The starting design is an 83-residue helical minibinder, modelled against a tautomerase/MIF protein from Mycena venus. All structures and binding effects described here are computed predictions, not experimental findings.

Target sequence: MPHLLLLLNIPVSDDRAFARQFHKVSAKALGKPEAAITINITYNGTHAKGFLAFGLTVVGLDNPDSQVQEECKAIFFKFFTEELGIPEDRGFIHFHNPAYLGSAT

Starting binder sequence: SEEFSEKQEFALEKFQMSFEALMGLIEVNPDAKDENTERVFRSILESRKEEVKKEIAEKGIPLTEEMEEFFERHREEFERALQ

Predicted starting complex, target first:
Amino acid sequence: MPHLLLLLNIPVSDDRAFARQFHKVSAKALGKPEAAITINITYNGTHAKGFLAFGLTVVGLDNPDSQVQEECKAIFFKFFTEELGIPEDRGFIHFHNPAYLGSAT
Amino acid sequence: SEEFSEKQEFALEKFQMSFEALMGLIEVNPDAKDENTERVFRSILESRKEEVKKEIAEKGIPLTEEMEEFFERHREEFERALQ
Repeated sequence: MPHLLLLLNIPVSDDRAFARQFHKVSAKALGKPEAAITINITYNGTHAKGFLAFGLTVVGLDNPDSQVQEECKAIFFKFFTEELGIPEDRGFIHFHNPAYLGSAT
Repeated sequence: SEEFSEKQEFALEKFQMSFEALMGLIEVNPDAKDENTERVFRSILESRKEEVKKEIAEKGIPLTEEMEEFFERHREEFERALQ
């Protein structure tokens, strides 16, 4: 089961509405039902002064090849640009598969 | 006081964001303290540190003692939060 950790360094006006939108786009990007993913969002205005507006870590995505990862990244960056106005050079996306999670997939 | 170059600060920002995301996750899940979850959280932080070190090496940015101390201080704070 993939787990997504998102940190936002910019304010959003409606945290619940954003979280629902992000859950939908994440399920689509990962090719999984919404119930098969978990999401945690940290809303951190303290880093509003930094260069990066978001950081996303995707934990435990099954059998990710590089093409799948690049397709996922494109969907996420488009979402952040369209919904929050974040340019692509102001965010990062990290895929991480710890060994003891990956063995179950 | 404080002296990371602009390029060093930019690279360290990615690590700091991962650290703060993990700290936020611990805060909202105080009862989810099992060994497997803690190992996953440690592996995320360690992986982010290694990716930053790889990035600065590729860009010719020096890895200084101050940067290593920065990583270690955050690792220590992270471990205290897991207790």

The binder lays its first two helices across the target's strands and neighbouring loops. On helix 1, Phe10, Glu13 and Lys14 gather around the target loop bearing Phe51 and Leu52, and Glu13 hydrogen-bonds to that loop's backbone. Binder Met17 sits among target Leu7, Leu52, Phe54 and Phe92. Further along, binder Ala21 meets target Leu7, and binder Leu25 meets target Leu5 and Asn40. On helix 2, Ile44 rests against target Val59 and His96, while Ser43 and Ser47 hydrogen-bond to target His96 and His94, respectively. Each step changes the binder, starting from the best design so far, and is judged against that design.

The first step is I44W, and the sequence containing it is predicted to bind more loosely. Isoleucine on helix 2 fits against target Val59 and His96, whereas the tryptophan variant cannot be placed reliably. The large indole ring may need more room than this site offers. Ile44 stays.

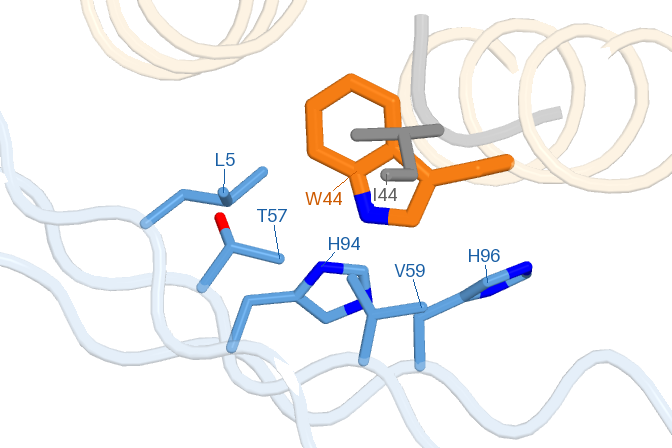
I44W is shown near target Val59, His94 and His96, with the old side chain in gray, the new one in orange and target residues in blue. In every panel, a dashed line is a polar contact in that particular model; the text counts only contacts that most of the models share.

Next comes V28N, which appears beneficial to predicted binding. Valine on helix 1 only grazes target Asn40, but asparagine forms a hydrogen bond with it. An amide can both donate and accept hydrogen bonds, so it is plausibly a better partner for the target's own amide. V28N is carried forward.

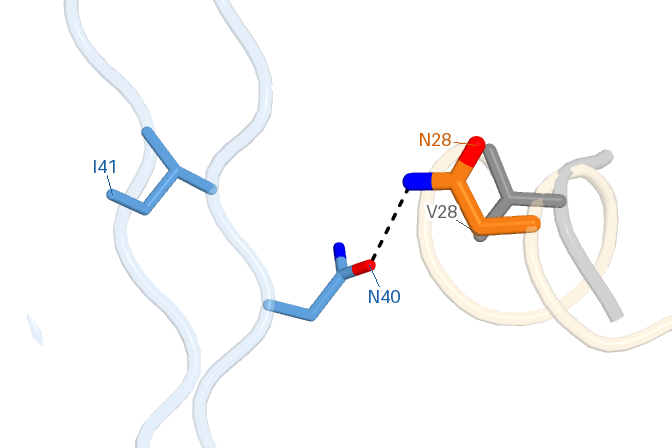
V28N is shown beside target Asn40 and Ile41.

On the next prediction, K14I+V40T would make binding weaker. Binder position 14, on helix 1, touches target Phe92 with either side chain. On helix 2, position 40 trades a nonpolar contact with target Pro98 for a backbone hydrogen bond with target Tyr100. Binder Leu25 also reaches target His3, and binder Arg48 gains hydrogen bonds to target Thr57 and His94. Added contacts evidently need not mean a better design. Neither change can be blamed separately, and both are dropped.

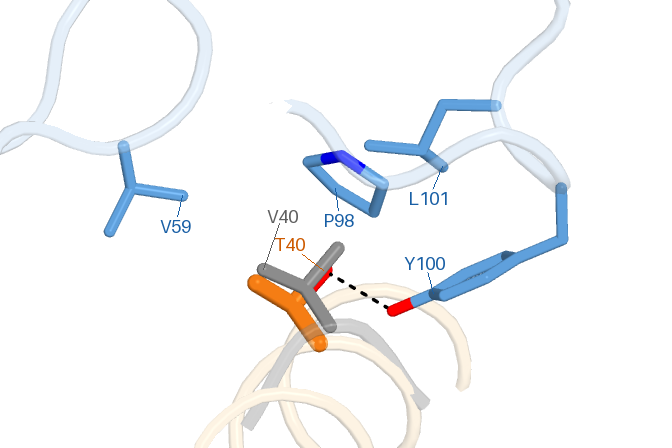
V40T is shown with target Val59, Pro98, Tyr100 and Leu101.

The R48N variant is modelled as a better binder than the best design so far. Arginine on helix 2 lies against target His94, while the shorter asparagine only brushes target Thr57 and His94. Binder Glu51 now contacts that histidine, and binder Leu22 loses touch with target Leu5. Removing a long, charged side chain may let helix 2 settle differently, although the contacts give no clear explanation. R48N is kept.

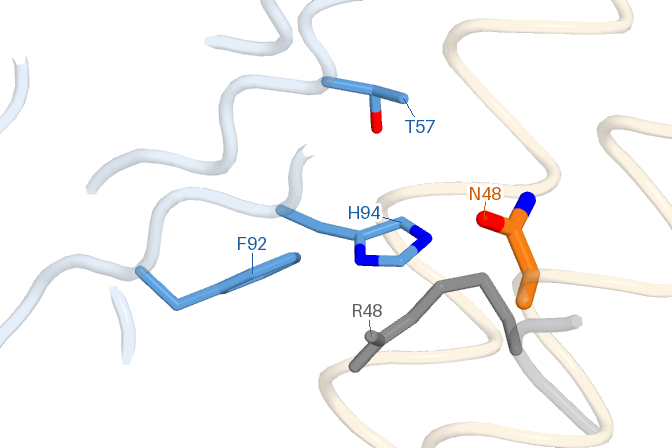
R48N is shown with target Thr57, Phe92 and His94.

The sequence containing A21Y is predicted to bind far more loosely. The alanine on helix 1 lightly touches target Leu5, Leu7, Asn40 and Thr42, and with tyrosine no dependable complex emerges. Light contact from a methyl group can mean that the helix is already close to the target, probably too close here for an aromatic ring. Ala21 stays.

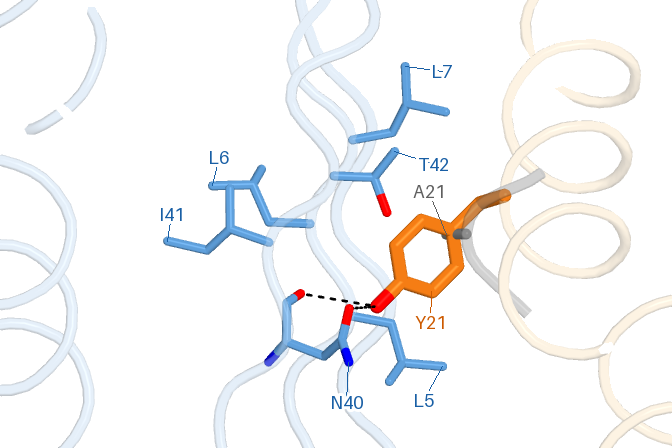
A21Y is shown among target Leu5, Leu7, Asn40 and Thr42.

E20Q+E51M appears to help binding in the model. On helix 1, Gln20 keeps the glutamate's contact with target Leu7 but loses its hydrogen bond to target Asn44. On helix 2, Met51 keeps the contact with target His94 and extends to target Phe92. Flexible, nonpolar methionine suits aromatic rings, and removing negative charge near hydrophobic residues may lower the cost of shedding water. The credit cannot be divided, and both changes go forward.

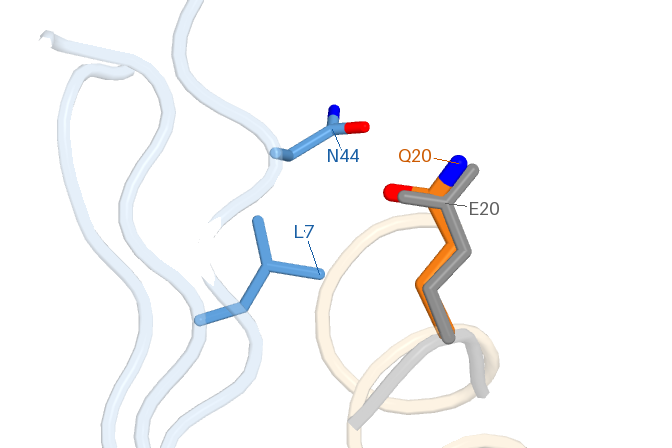
E20Q is shown with target Leu7 and Asn44.

As computed, K7E+L25F would weaken binding. Both changes lie on helix 1. Position 7 has no lasting target contact with either charge, and Phe25 meets target Leu5 and Asn40 just as leucine does. The losses appear on helix 2, where Ser43 gives up a backbone hydrogen bond with target His96, and Ser47 loses its hold on target His94 and His96. This suggests that the binder shifts, though either change could be responsible. Neither is kept.

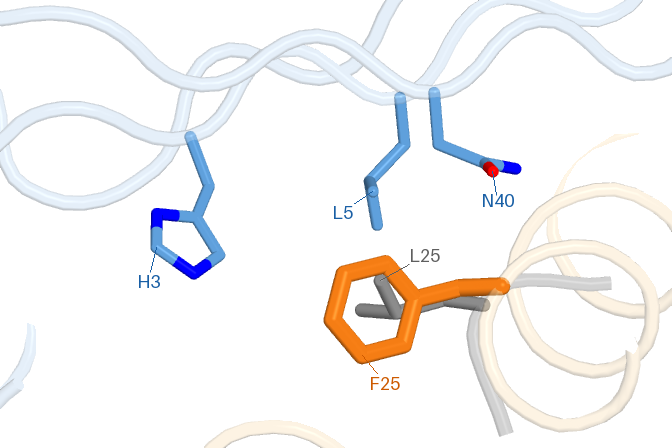
L25F is shown with target His3, Leu5 and Asn40.

The E65P variant is expected to bind about as well as the best design so far. Position 65 lies on helix 3, and neither residue makes steady contact with the target. Proline often disrupts helices, but no cost to predicted binding shows here. Glu65 is retained.

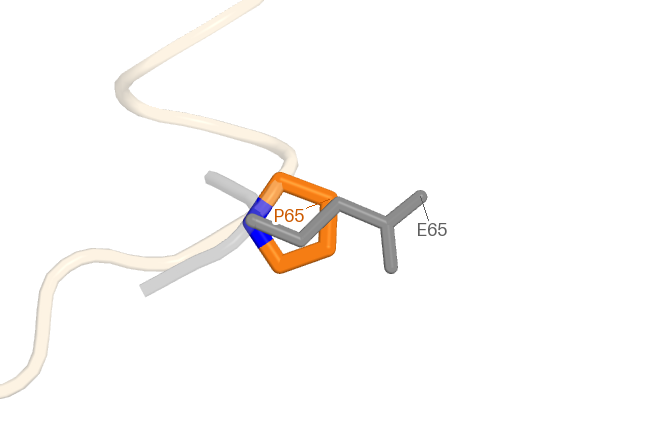
E65P is shown with no target residue close enough to be drawn.

With F10Y+G24S+L25F, the sequence is predicted to bind far more loosely. Along helix 1, Tyr10 adds target Leu52 to the existing contact with target Phe51. Ser24 hydrogen-bonds to target Thr42, where glycine only skims target Asn40 and Thr42. Phe25, however, loses target Leu5 while keeping target Asn40, and binder Asn28 loses its hydrogen bond to that asparagine. Enlarging adjacent residues may crowd this stretch of the interface. The whole set is dropped.

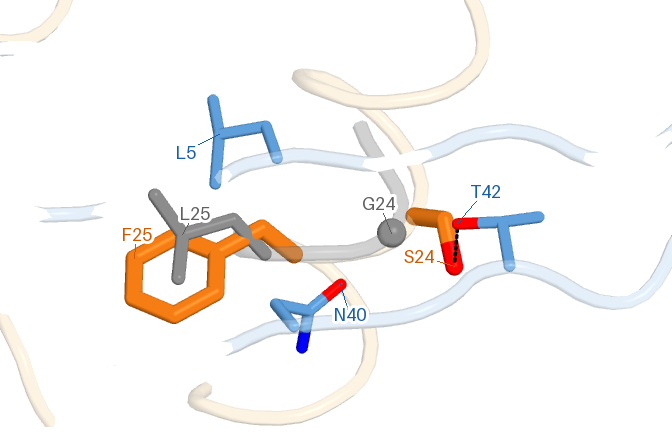
G24S+L25F is shown with target Leu5, Asn40 and Thr42.

F10Y+G24S appears to matter little for predicted binding. Binder Tyr10 touches only target Phe51, as phenylalanine does, and binder Ser24 again lies against target Thr42 and hydrogen-bonds to it. A new hydrogen bond may simply replace one made with water. Comparison with the previous step points to L25F as the damaging addition in that combination. The best design so far is unchanged.

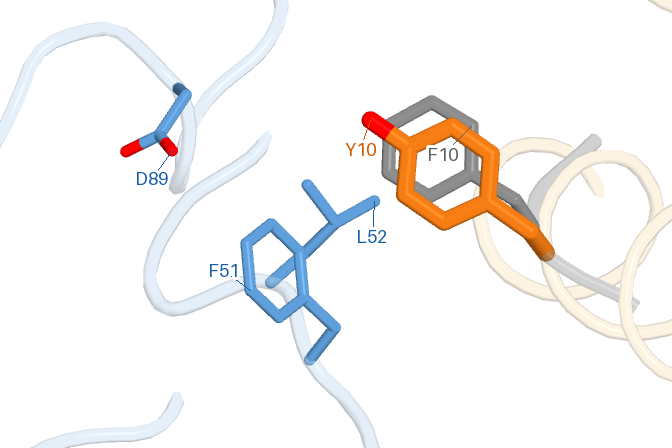
F10Y is shown with target Phe51, Leu52 and Asp89.

On the following prediction, F10Y+A11V+E66A would make binding stronger. Binder Tyr10 now spans target Phe51 and Leu52 rather than Phe51 alone, and binder Lys14 also gains contact with target Leu52. Positions 11 on helix 1 and 66 on helix 3 have no steady target partner before or after. A closer fit around the loop is a reasonable explanation, but tyrosine is not tested alone, and the other changes may act through the binder's own fold. All three are carried forward.

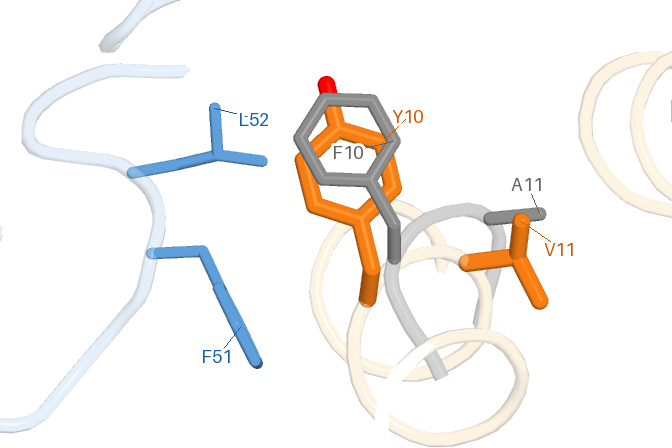
F10Y+A11V is shown with target Phe51 and Leu52.

The N28M variant is computed to be a worse binder than the best design so far. Methionine on helix 1 cannot reproduce the amide's hydrogen bond to target Asn40 and makes only glancing contact. Binder Ser47 gains a hydrogen bond to target His96, which apparently does not compensate. Together with V28N, this argues for a polar partner at this site. Asn28 stays.

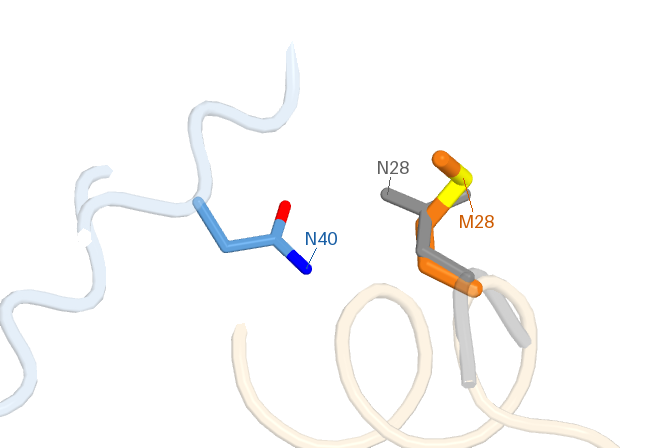
N28M is shown beside target Asn40.

The sequence containing L25F alone is predicted to bind with about the same tightness. The ring keeps leucine's contacts with target Leu5 and Asn40 and adds target His3, while binder Ser47 again bonds to target His96. Phenylalanine can therefore be accommodated, and its earlier poor showings seem to depend on the surrounding sequence. With no clear gain, Leu25 remains.

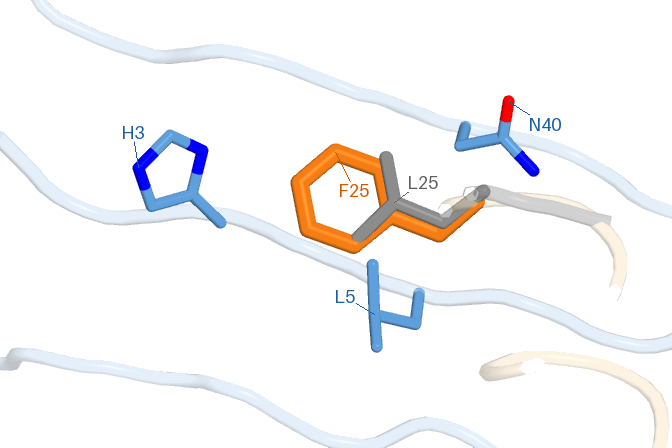
L25F is shown near target His3, Leu5 and Asn40.

L25E appears detrimental to modelled binding. Glutamate preserves the contacts with target Leu5 and Asn40 and adds hydrogen bonds to target His3 and Asn40. The bond from binder Ser47 to target His96 also recurs. A likely explanation is that stripping water from a carboxylate beside a target leucine costs more than these bonds repay. The change is dropped.

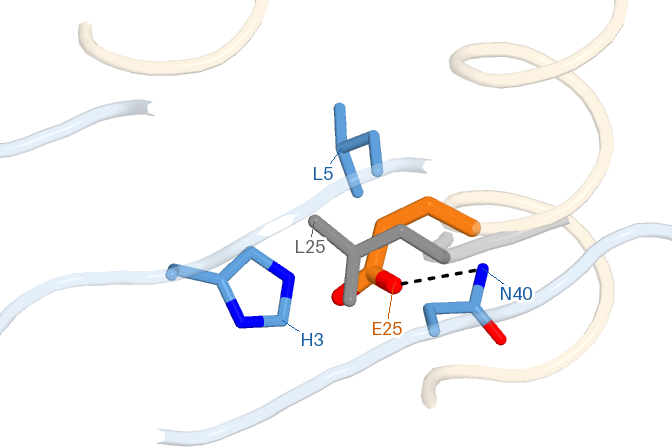
L25E is shown with target His3, Leu5 and Asn40.

According to the model, V40I would leave binding about the same. Both side chains on helix 2 only just reach target Pro98, so the extra carbon seems to find little to cover. The bond from binder Ser47 to target His96 appears once more, again without an improvement. Val40 is retained.

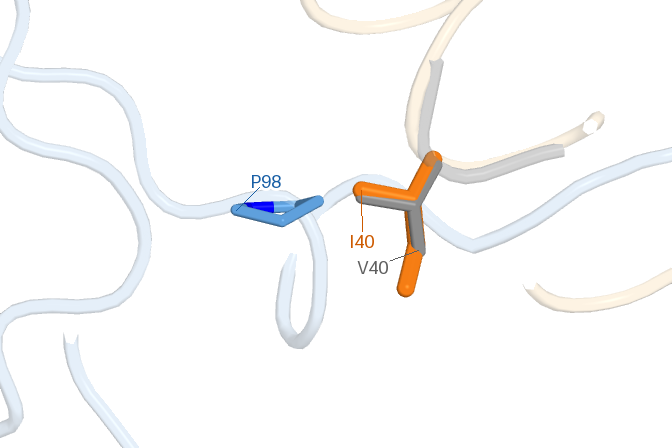
V40I is shown beside target Pro98.

The A21R variant is predicted to be a far worse binder than the best design so far. Alanine now sits against target Leu5, and the arginine variant has no trustworthy placement. Tyrosine and arginine differ chemically but are both large, which points to lack of space at this helix 1 position. Burying a charge could add to the cost. Ala21 stays.

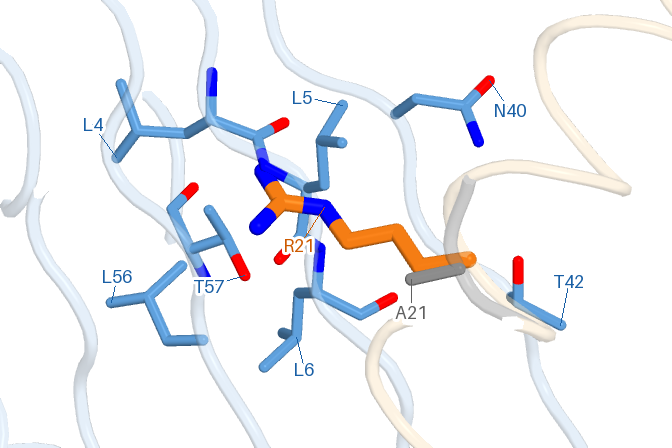
A21R, laid onto the earlier design's pose, is shown with target Leu5, Asn40, Thr42 and Thr57.

The sequence containing L25F+E69R is expected to bind far more loosely. Beforehand, binder Leu25 contacts target Leu5 and Asn40, while Glu69 on helix 3 has no steady target contact. The variant's position on the target is too uncertain for contacts to explain the result. Since L25F alone is about neutral in this same design, the charge reversal is implicated, either by itself or together with the phenylalanine. Neither change is kept.

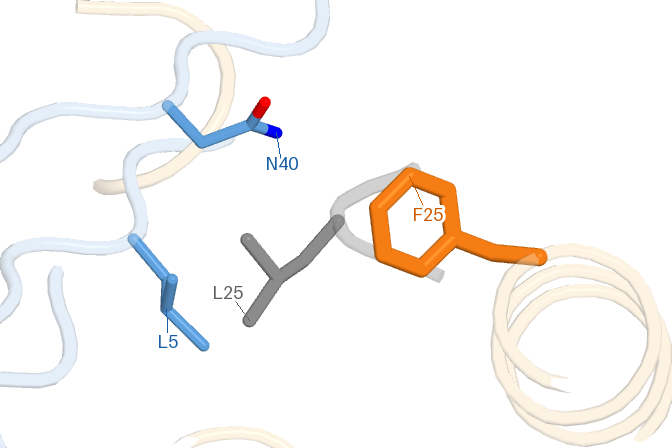
L25F, laid onto the earlier design's pose, is shown with target Leu5 and Asn40.

The best design overall carries F10Y+A11V+E20Q+V28N+R48N+E51M+E66A. It is predicted to bind far better than the starting design, and its interface is modelled with confidence.

Final binder sequence: SEEFSEKQEYVLEKFQMSFQALMGLIENNPDAKDENTERVFRSILESNKEMVKKEIAEKGIPLTEAMEEFFERHREEFERALQ

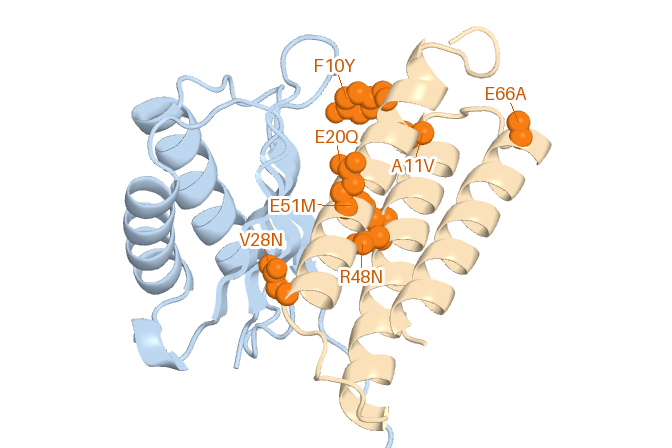
The whole final complex is shown with the target in pale blue, the binder in pale orange and the side chains that differ from the start as orange spheres.

Against this target, the predictions favor a nonpolar core of moderately sized side chains: binder Met17 among target Leu7, Leu52, Phe54 and Phe92, binder Leu25 against target Leu5, and binder Ile44 against target Leu5, Val59 and His96. Binder position 21 is best left small. The target's Phe51 and Leu52 loop is met by an aromatic ring at binder position 10, the side chain of binder Lys14 and hydrogen bonds from binder Glu13. Neutral polar groups serve elsewhere, with binder Asn28 pairing with target Asn40, and binder Ser43 and Ser47 with target His96 and His94. Support for binder Glu13, Met17 and these serines comes from modelled contacts alone, since they are never varied.

The predictions also favor less charge on the binder's contact face, with asparagine at 48 and, as a pair, glutamine at 20 and methionine at 51. They argue against bulky residues at binder positions 21 and 44, a carboxylate at 25, a nonpolar residue at 28, and probably enlarging 24 and 25 together. Phenylalanine at 25 offers no predicted gain alone and fares poorly in every combination tried.